# An antibody Fv against a Flavobacteriales DUF493 protein

The binder covered a surface of strands and adjoining loops on a DUF493 domain-containing protein from Flavobacteriales. This surface combined hydrophobic side chains, a serine-rich loop and several lysines. The structures and all effects on binding described here were a model's predictions, plausible at best and never measured.

Target sequence: MEEFEGLKVQLEQTDFPQVYFFKFIVPNKNDNVARVSALYSSDTQVQMKPSSSGKFISMSAKQVMLSADEIISIYKKASAIEGIISL

Starting heavy and light chains: VH: EVKLEESGGGLVQPGGSMKLSCAASGFDFGYNPMDWVRQSPEKGLEWVAEIDPKSDNYAIHYAESVKGRFTVSRDDSKSSVYLQMNSLRAEDTGIYYCSGAEFFYWGQGTLVTVSA VL: QVVLTQSPGIMSASPGEKVTITCSASSSVKYIYWFQQKPGTSPKLWIYSTDDLTSGVPARFRGSGSGTSYSLTISRMEAEDAATYYCQQYSNNIWTFGGGTKLEIK

A model of the two together, with the target as the first chain:
């Protein structure tokens, strides 16, 4: 909760609904791609790009978000993925 | 907040040895590769060594310039990475940075001076 | 081993000018990473995988290229962009850096 309080304050100063751009970088394990994809609604397009070493995958998505709490909920769920970098 | 803090640098004579440490916090250390990068006015940035996480079998790779003289290691229980430097030469002088997660995270560096 | 040659070594630009820094590889590479470094500070990963901006990097920055020819472009130079920029690549289990480009504000 403390980890995201600053982000929440910033987001609450913006208008909703909004299109939010999520970018996560995960270790290149098959399970992680599925776990990040599952953070989004089924109609959200996810773009993927492996790193130079192939050890990571960059995963990007744009999704309409209705509140700061919805955005924070996605970051909290993402934080459970071991080795994730949230951008 | 991600934090990498290098330590162990200092003055050493040519032919000597030194061990650098890097303590990490604020990210999943055990699931990320860790790297050492050094910098000098003459050569700029120079990658030195990498050690992979357990999930990649702790694979280790070195720059040719340090192979056989330097040993990288990690202790996941302490969220720490180490660089043992032996047979030091003047050209090893520089600031040594600890970097993690494929260079997304950097420490402030520790100065190593190899001089008679 | 792949050698990265950056050009120019040093350049100056006035506020608002377009800036292009190049990174030429001795053989084909998959991606180029770019780092920004200001005096007395650690390098920062500025652009990864050729064209993806790291979080917090201003949108005026752009990375592009393929094969052996890559560039970092600033659409409109600002004073805070004065720094040294390094390119980097991965091949054959090792990382190599370019020699750097020092970008100064006029």
């Amino acid at each position: 909760m403390e980890e995201f309080e600053g982000l929440k304050v910033q987001l609450e100063q913006t208008d909703f609904p909004q299109v939010y751009f999520f970018k996560f970088i995960v270790p290149n394990k098959n399970d992680n791609v599925a776990r990040v994809s599952a953070l989004y609604s089924s109609d959200t397009q996810v773009q993927m790009k492996p790193s130079s070493s192939g050890k990571f995958i960059s995963m990007s998505a744009k999704q309409v978000m209705l509140s700061a709490d919805e955005i924070i909920s996605i970051y909290k769920k993402a934080s459970a993925i071991e080795g994730i970098i949230s951008l | 907040e991600v934090k990498l803090e290098e330590s162990g640098g200092g003055l050493v004579q040519p032919g000597g040895s030194m061990k650098l440490s890097c303590a990490a916090s604020g990210f999943d250390f055990g699931y990320n590769p860790m790297d050492w990068v050094r910098q000098s006015p003459e050569k700029g940035l120079e990658w030195v060594a990498e050690i992979d996480p357990k999930s990649d079998n702790y694979a280790i790779h070195y720059a040719e310039s340090v192979k056989g003289r330097f040993t990288v290691s990690r202790d996941d229980s302490k969220s720490s990475v180490y660089l043992q430097m032996n047979s030091l030469r003047a050209e090893d002088t520089g600031i040594y940075y600890c970097s993690g997660a494929e260079f997304f995270y950097w420490g402030q560096g520790t100065l190593v001076t190899v001089s008679a | 081993q792949v050698v990265l040659t950056q050009s120019p070594g040093i350049m100056s630009a006035s506020p608002g000018e377009k800036v292009t820094i190049t990174c030429s590889a001795s053989s084909s590479v998959k991606y180029i990473y770019w780092f920004q470094q200001k005096p007395g500070t650690s390098p920062k990963l500025w652009i990864y995988s050729t064209d993806d901006l790291t979080s917090g990097v201003p949108a005026r920055f752009r990375g592009s290229g393929s094969g052996t020819s890559y560039s970092l472009t600033i659409s409109r130079m600002e004073a805070e962009d004065a720094a040294t920029y390094y390119c980097q690549q991965y091949s054959n289990n090792i990382w190599t850096f370019g020699g750097g480009t020092k970008l100064e504000i006029k």

Numbering ran sequentially along each chain, without an antibody numbering scheme. Binder residues are labelled heavy-chain or light-chain. Each mutant was built on and compared with the best design so far, called the reference.

## Heavy-chain N32->H

Heavy-chain N32->H, in CDR-H1, was predicted to be beneficial. The asparagine had only grazed target F56 and G83. Histidine packed against both, reached target I85 and hydrogen-bonded to the G83 backbone, probably because its ring offers both a flat face and polar nitrogens. Heavy-chain Y31 also settled against G83, while light-chain D52 lost its salt bridge to target K23. This mutant became the reference.

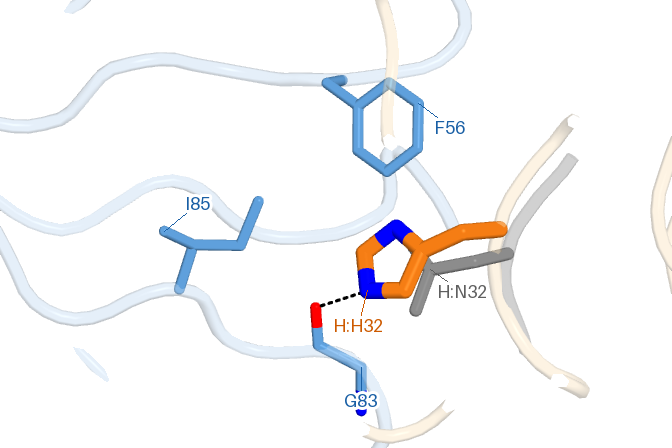
Heavy-chain N32->H beside target F56, G83 and I85, with the old side chain gray, the new one orange and target residues blue. Throughout, dashed lines are the polar contacts of just the one model drawn; the text counts only contacts that most of the models share.

## Light-chain D52->E

The CDR-L2 swap light-chain D52->E came out neutral in the prediction. The longer acid kept the salt bridge to target K49, packed against that lysine and added a bridge to target K23. Exposed ion pairs compete with water, which may explain the lack of benefit. The reference was unchanged.

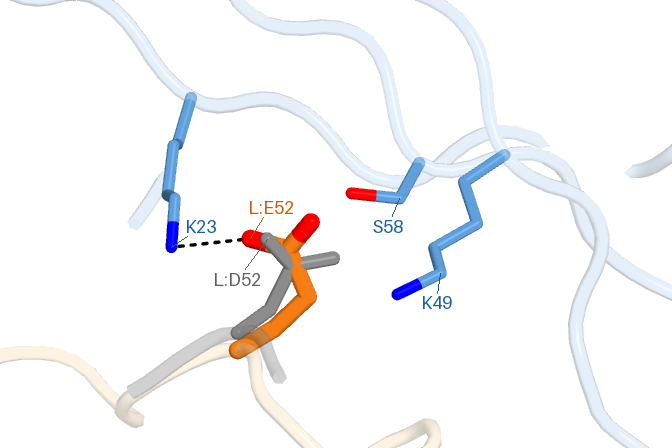
Light-chain D52->E with target K23, K49 and S58.

## Heavy-chain D28->N

Heavy-chain D28->N, in CDR-H1, gave a predicted loss and was dropped. Aspartate had packed on target G83 and hydrogen-bonded to its backbone, whereas asparagine merely brushed target E82 and G83. The two are nearly the same size, so the stronger hydrogen-bond acceptance of a charged carboxylate probably mattered.

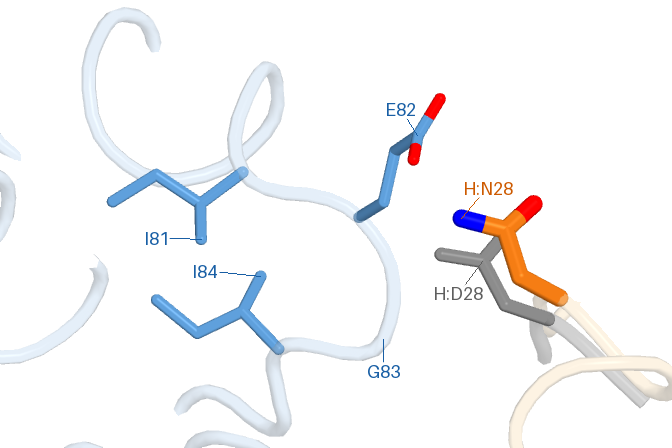
Heavy-chain D28->N with target I81, E82, G83 and I84.

## Light-chain L53->Q

Light-chain L53->Q, in CDR-L2, brought a predicted gain and was carried forward. Both residues hydrogen-bonded to target K23 through their own backbone, so the direct contact did not explain the result. Elsewhere, light-chain Y33 gained hydrogen bonds to the side chain and backbone of target S52. The polar glutamine may have subtly changed how the light chain sat.

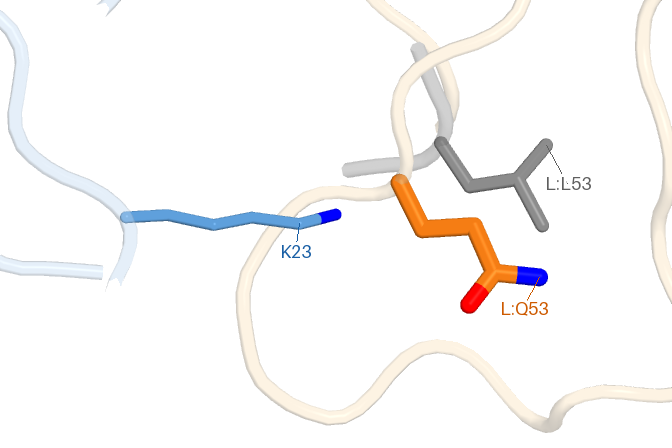
Light-chain L53->Q with target K23.

## Heavy-chain Y105->L

In CDR-H3, heavy-chain Y105->L was predicted to be strongly deleterious and was discarded. Neither residue did more than skim target I85, but other contacts shifted. Heavy-chain F104 came off I85, light-chain Y48 came off target L87, and light-chain Y33 lost a hydrogen bond to target S52. New contacts from light-chain D52 to target K23 and light-chain W95 to S52 did not compensate. The tyrosine ring probably supported its neighbours in a way that branched leucine could not.

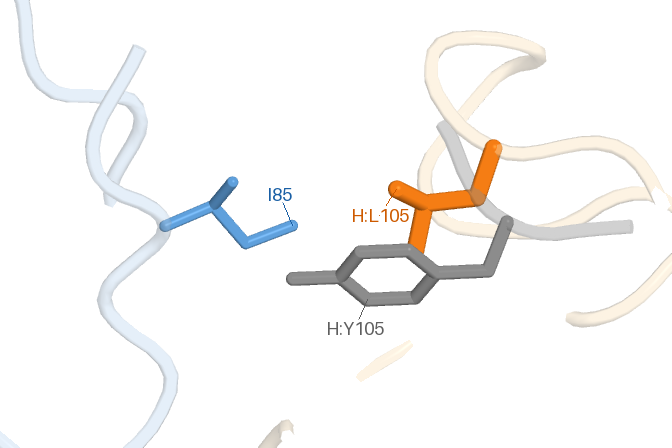
Heavy-chain Y105->L with target I85.

## Light-chain S55->W

A predicted gain followed light-chain S55->W in CDR-L2. Serine had packed only on target L87. Tryptophan lay across target I85 and L87 and hydrogen-bonded to the backbone of target S86, so the large indole apparently suited this hydrophobic end of the target chain. Light-chain Y31 gained a hydrogen bond to the target P50 backbone, and heavy-chain D56 lost its salt bridge to target K29. The mutant became the new reference.

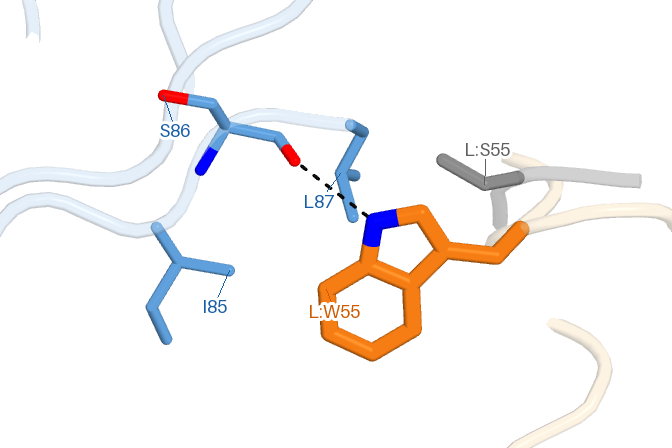
Light-chain S55->W with target I85, S86 and L87.

## Heavy-chain S55->A

Heavy-chain S55->A, in CDR-H2, was predicted to be neutral and was not kept. Serine had hardly reached target K29, and alanine made no consistent contact, suggesting that the hydroxyl contributed little.

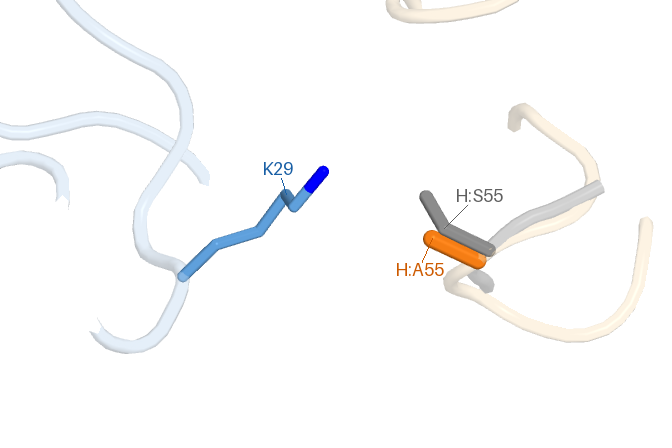
Heavy-chain S55->A with target K29.

## Light-chain K30->I

The prediction for light-chain K30->I, in CDR-L1, was neutral, and the reference stood. Lysine had lightly touched target P50, S51 and S52, while isoleucine grazed only S52. The position seemed too peripheral for charge or hydrophobicity to count.

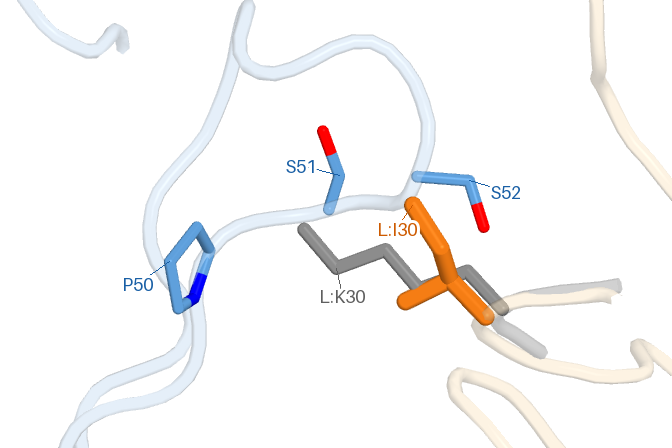
Light-chain K30->I with target P50, S51 and S52.

## Light-chain Y33->Q

Light-chain Y33->Q, also in CDR-L1, produced no predicted change and was set aside. Glutamine gave up the tyrosine's packing and hydrogen bonds at target S52, and light-chain Y31 lost its bond to target P50. However, light-chain W95 now packed on S52 and heavy-chain E102 hydrogen-bonded to target S51, perhaps offsetting those losses.

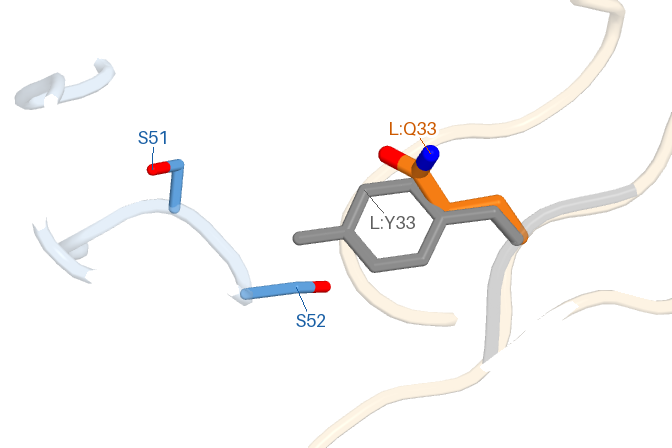
Light-chain Y33->Q with target S51 and S52.

## Light-chain D51->Q

Light-chain D51->Q, in CDR-L2, was neutral in the model and was not adopted. The uncharged amide gave up the salt bridge to target K49, and light-chain S49 stopped packing on that lysine. Light-chain D52 still paired with K49, which may have made the second acid dispensable.

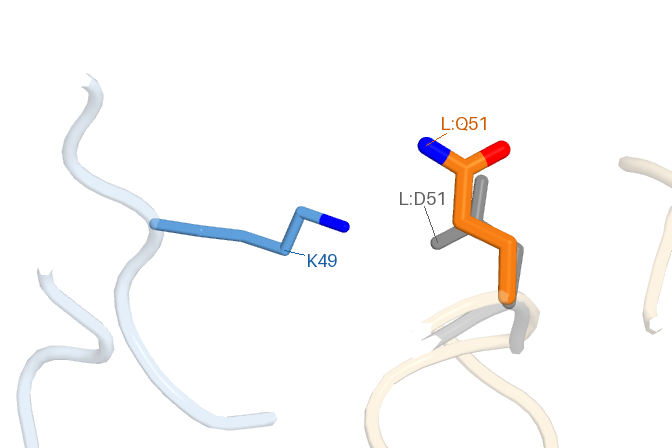
Light-chain D51->Q with target K49.

## Heavy-chain Y105->A

Heavy-chain Y105->A caused a large predicted loss and was rejected. Alanine lacked even the tyrosine's faint contact with target I85. Light-chain W55 came off I85, and light-chain Y31 and Y33 lost hydrogen bonds to target P50 and S52. Contacts gained at target K23, S51 and S58 did not make up for this. As with leucine, removing the ring appeared to unsettle the wider interface.

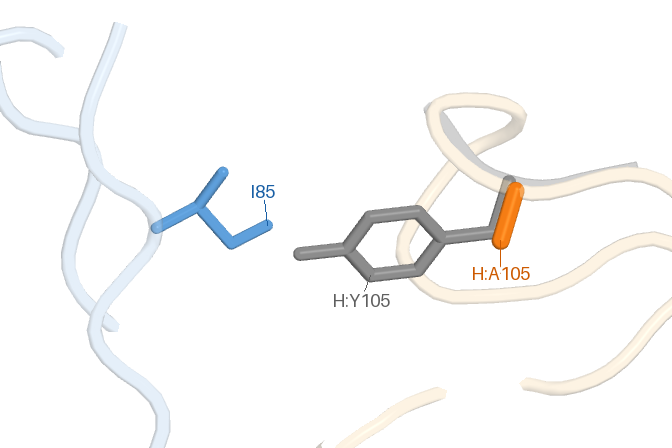
Heavy-chain Y105->A with target I85.

## Heavy-chain Y105->F

For heavy-chain Y105->F the predicted effect was neutral, so tyrosine stayed. Phenylalanine packed more closely on target I85. Heavy-chain D56 regained its bridge to target K29, while light-chain Y31 lost its bond to target P50. Set beside leucine and alanine, this suggested that the position needed the aromatic ring but not the hydroxyl.

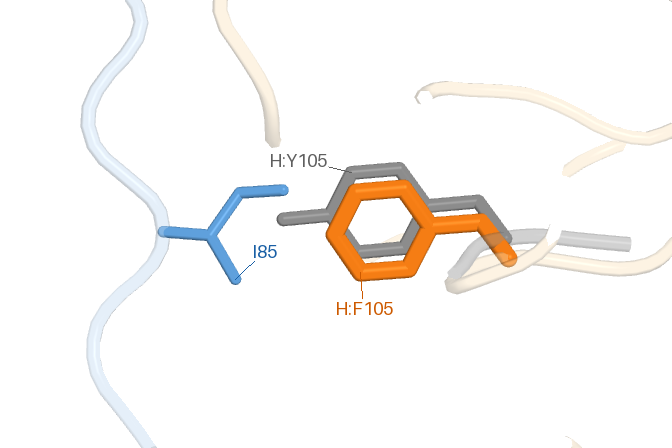
Heavy-chain Y105->F with target I85.

## Light-chain Q53->L

The reversion light-chain Q53->L was predicted to be strongly deleterious, and glutamine was retained. The backbone hydrogen bond to target K23 disappeared, as did bonds from light-chain Y31, Y33 and Y48 to target P50, S52 and S58, respectively. Heavy-chain E102 gained a bond to target S51, and light-chain D52 a bridge to K23. Leucine had made the backbone bond in an earlier design, so glutamine's advantage probably lay in positioning the light chain.

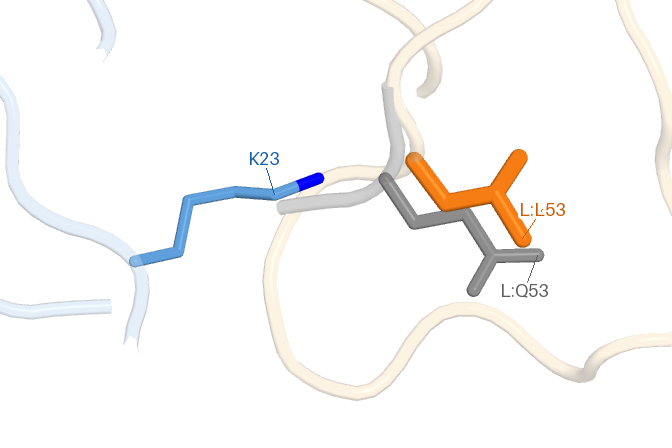
Light-chain Q53->L with target K23.

## Heavy-chain E50->L

Heavy-chain E50->L, in CDR-H2, showed neither a predicted gain nor a loss and was left behind. Leucine could not keep the salt bridge to target K55, and light-chain Y31 lost its bond to target P50. Heavy-chain D52 still paired with K55 and may have sufficed.

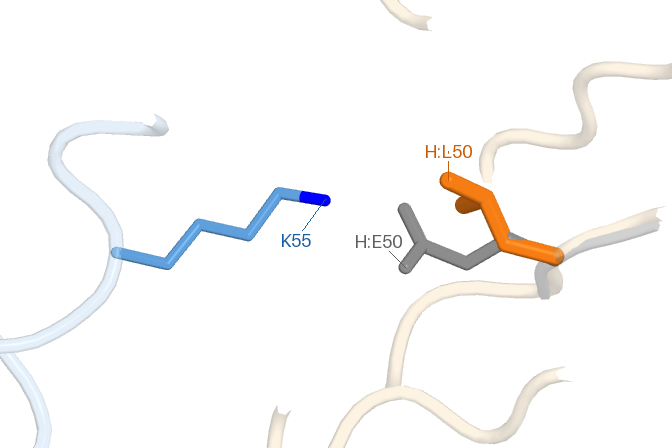
Heavy-chain E50->L with target K55.

## Heavy-chain D56->E

Lengthening a CDR-H2 acid with heavy-chain D56->E was predicted to be neutral, leaving the reference in place. Glutamate packed on target K55, which aspartate had only brushed, but formed no salt bridge. With two acids already on that lysine, a third probably had little to add.

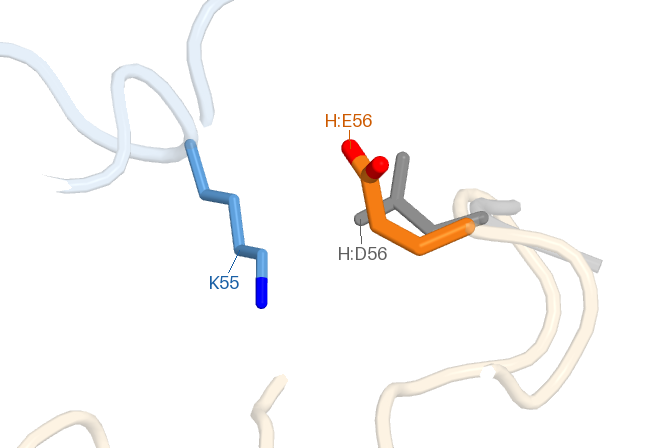
Heavy-chain D56->E with target K55.

## Heavy-chain S55->I

Heavy-chain S55->I was a neutral swap in the prediction and was not taken forward. Serine had skimmed target K29, and the bulkier isoleucine only skimmed target P27 and K29. Like alanine, it pointed to a tolerant position at the rim.

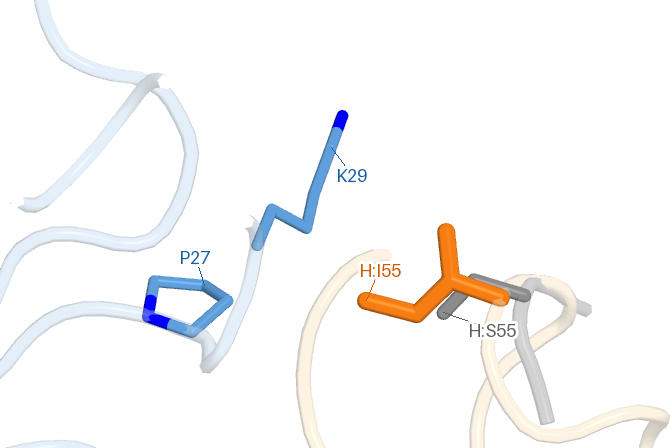
Heavy-chain S55->I with target P27 and K29.

## Light-chain D51->Y

With light-chain D51->Y the predicted outcome was neutral, and aspartate remained. Tyrosine made only glancing contact with target K49 in place of the salt bridge. Light-chain S49 lost its packing and backbone hydrogen bond to K49, and light-chain Y31 its bond to target P50. As with glutamine, the neighbouring light-chain D52 may have been enough.

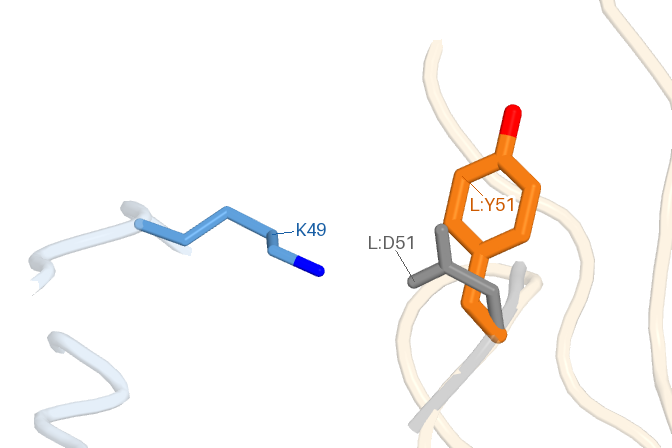
Light-chain D51->Y with target K49.

## The final design

The best design carried heavy-chain N32->H and light-chain L53->Q/S55->W. Together they gave a large predicted gain over the start, with a confidently modelled interface.

Final sequences: VH: EVKLEESGGGLVQPGGSMKLSCAASGFDFGYHPMDWVRQSPEKGLEWVAEIDPKSDNYAIHYAESVKGRFTVSRDDSKSSVYLQMNSLRAEDTGIYYCSGAEFFYWGQGTLVTVSA VL: QVVLTQSPGIMSASPGEKVTITCSASSSVKYIYWFQQKPGTSPKLWIYSTDDQTWGVPARFRGSGSGTSYSLTISRMEAEDAATYYCQQYSNNIWTFGGGTKLEIK

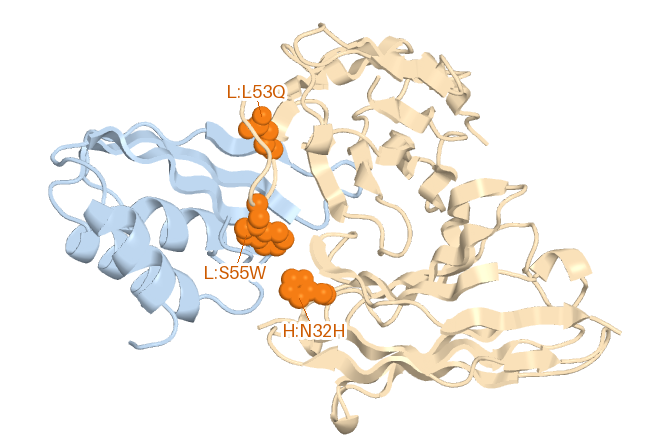
The final complex, with the target pale blue, the binder pale orange and side chains that differ from the start as orange spheres.

## What this target wanted

The predictions favored rings over the target's hydrophobic residues, especially rings that also hydrogen-bonded to its backbone. Heavy-chain H32 did this at target F56, G83 and I85, and light-chain W55 at target I85, S86 and L87. Heavy-chain F104 and light-chain Y48 covered target I25 and L87, though neither was varied.

They also favored aspartate at heavy-chain 28, against target G83, glutamine at light-chain 53, and tyrosine or phenylalanine at heavy-chain 105. The last two positions seemed to act by supporting other contacts. The swaps to avoid were asparagine at heavy-chain 28, leucine at light-chain 53, and leucine or alanine at heavy-chain 105.

Acids paired with target K49 and K55, but adding a salt bridge or removing one of a pair made little predicted difference. Removing both acids from either lysine was not tested. Heavy-chain 55 and light-chain 30 and 33 tolerated the swaps tried without any predicted gain.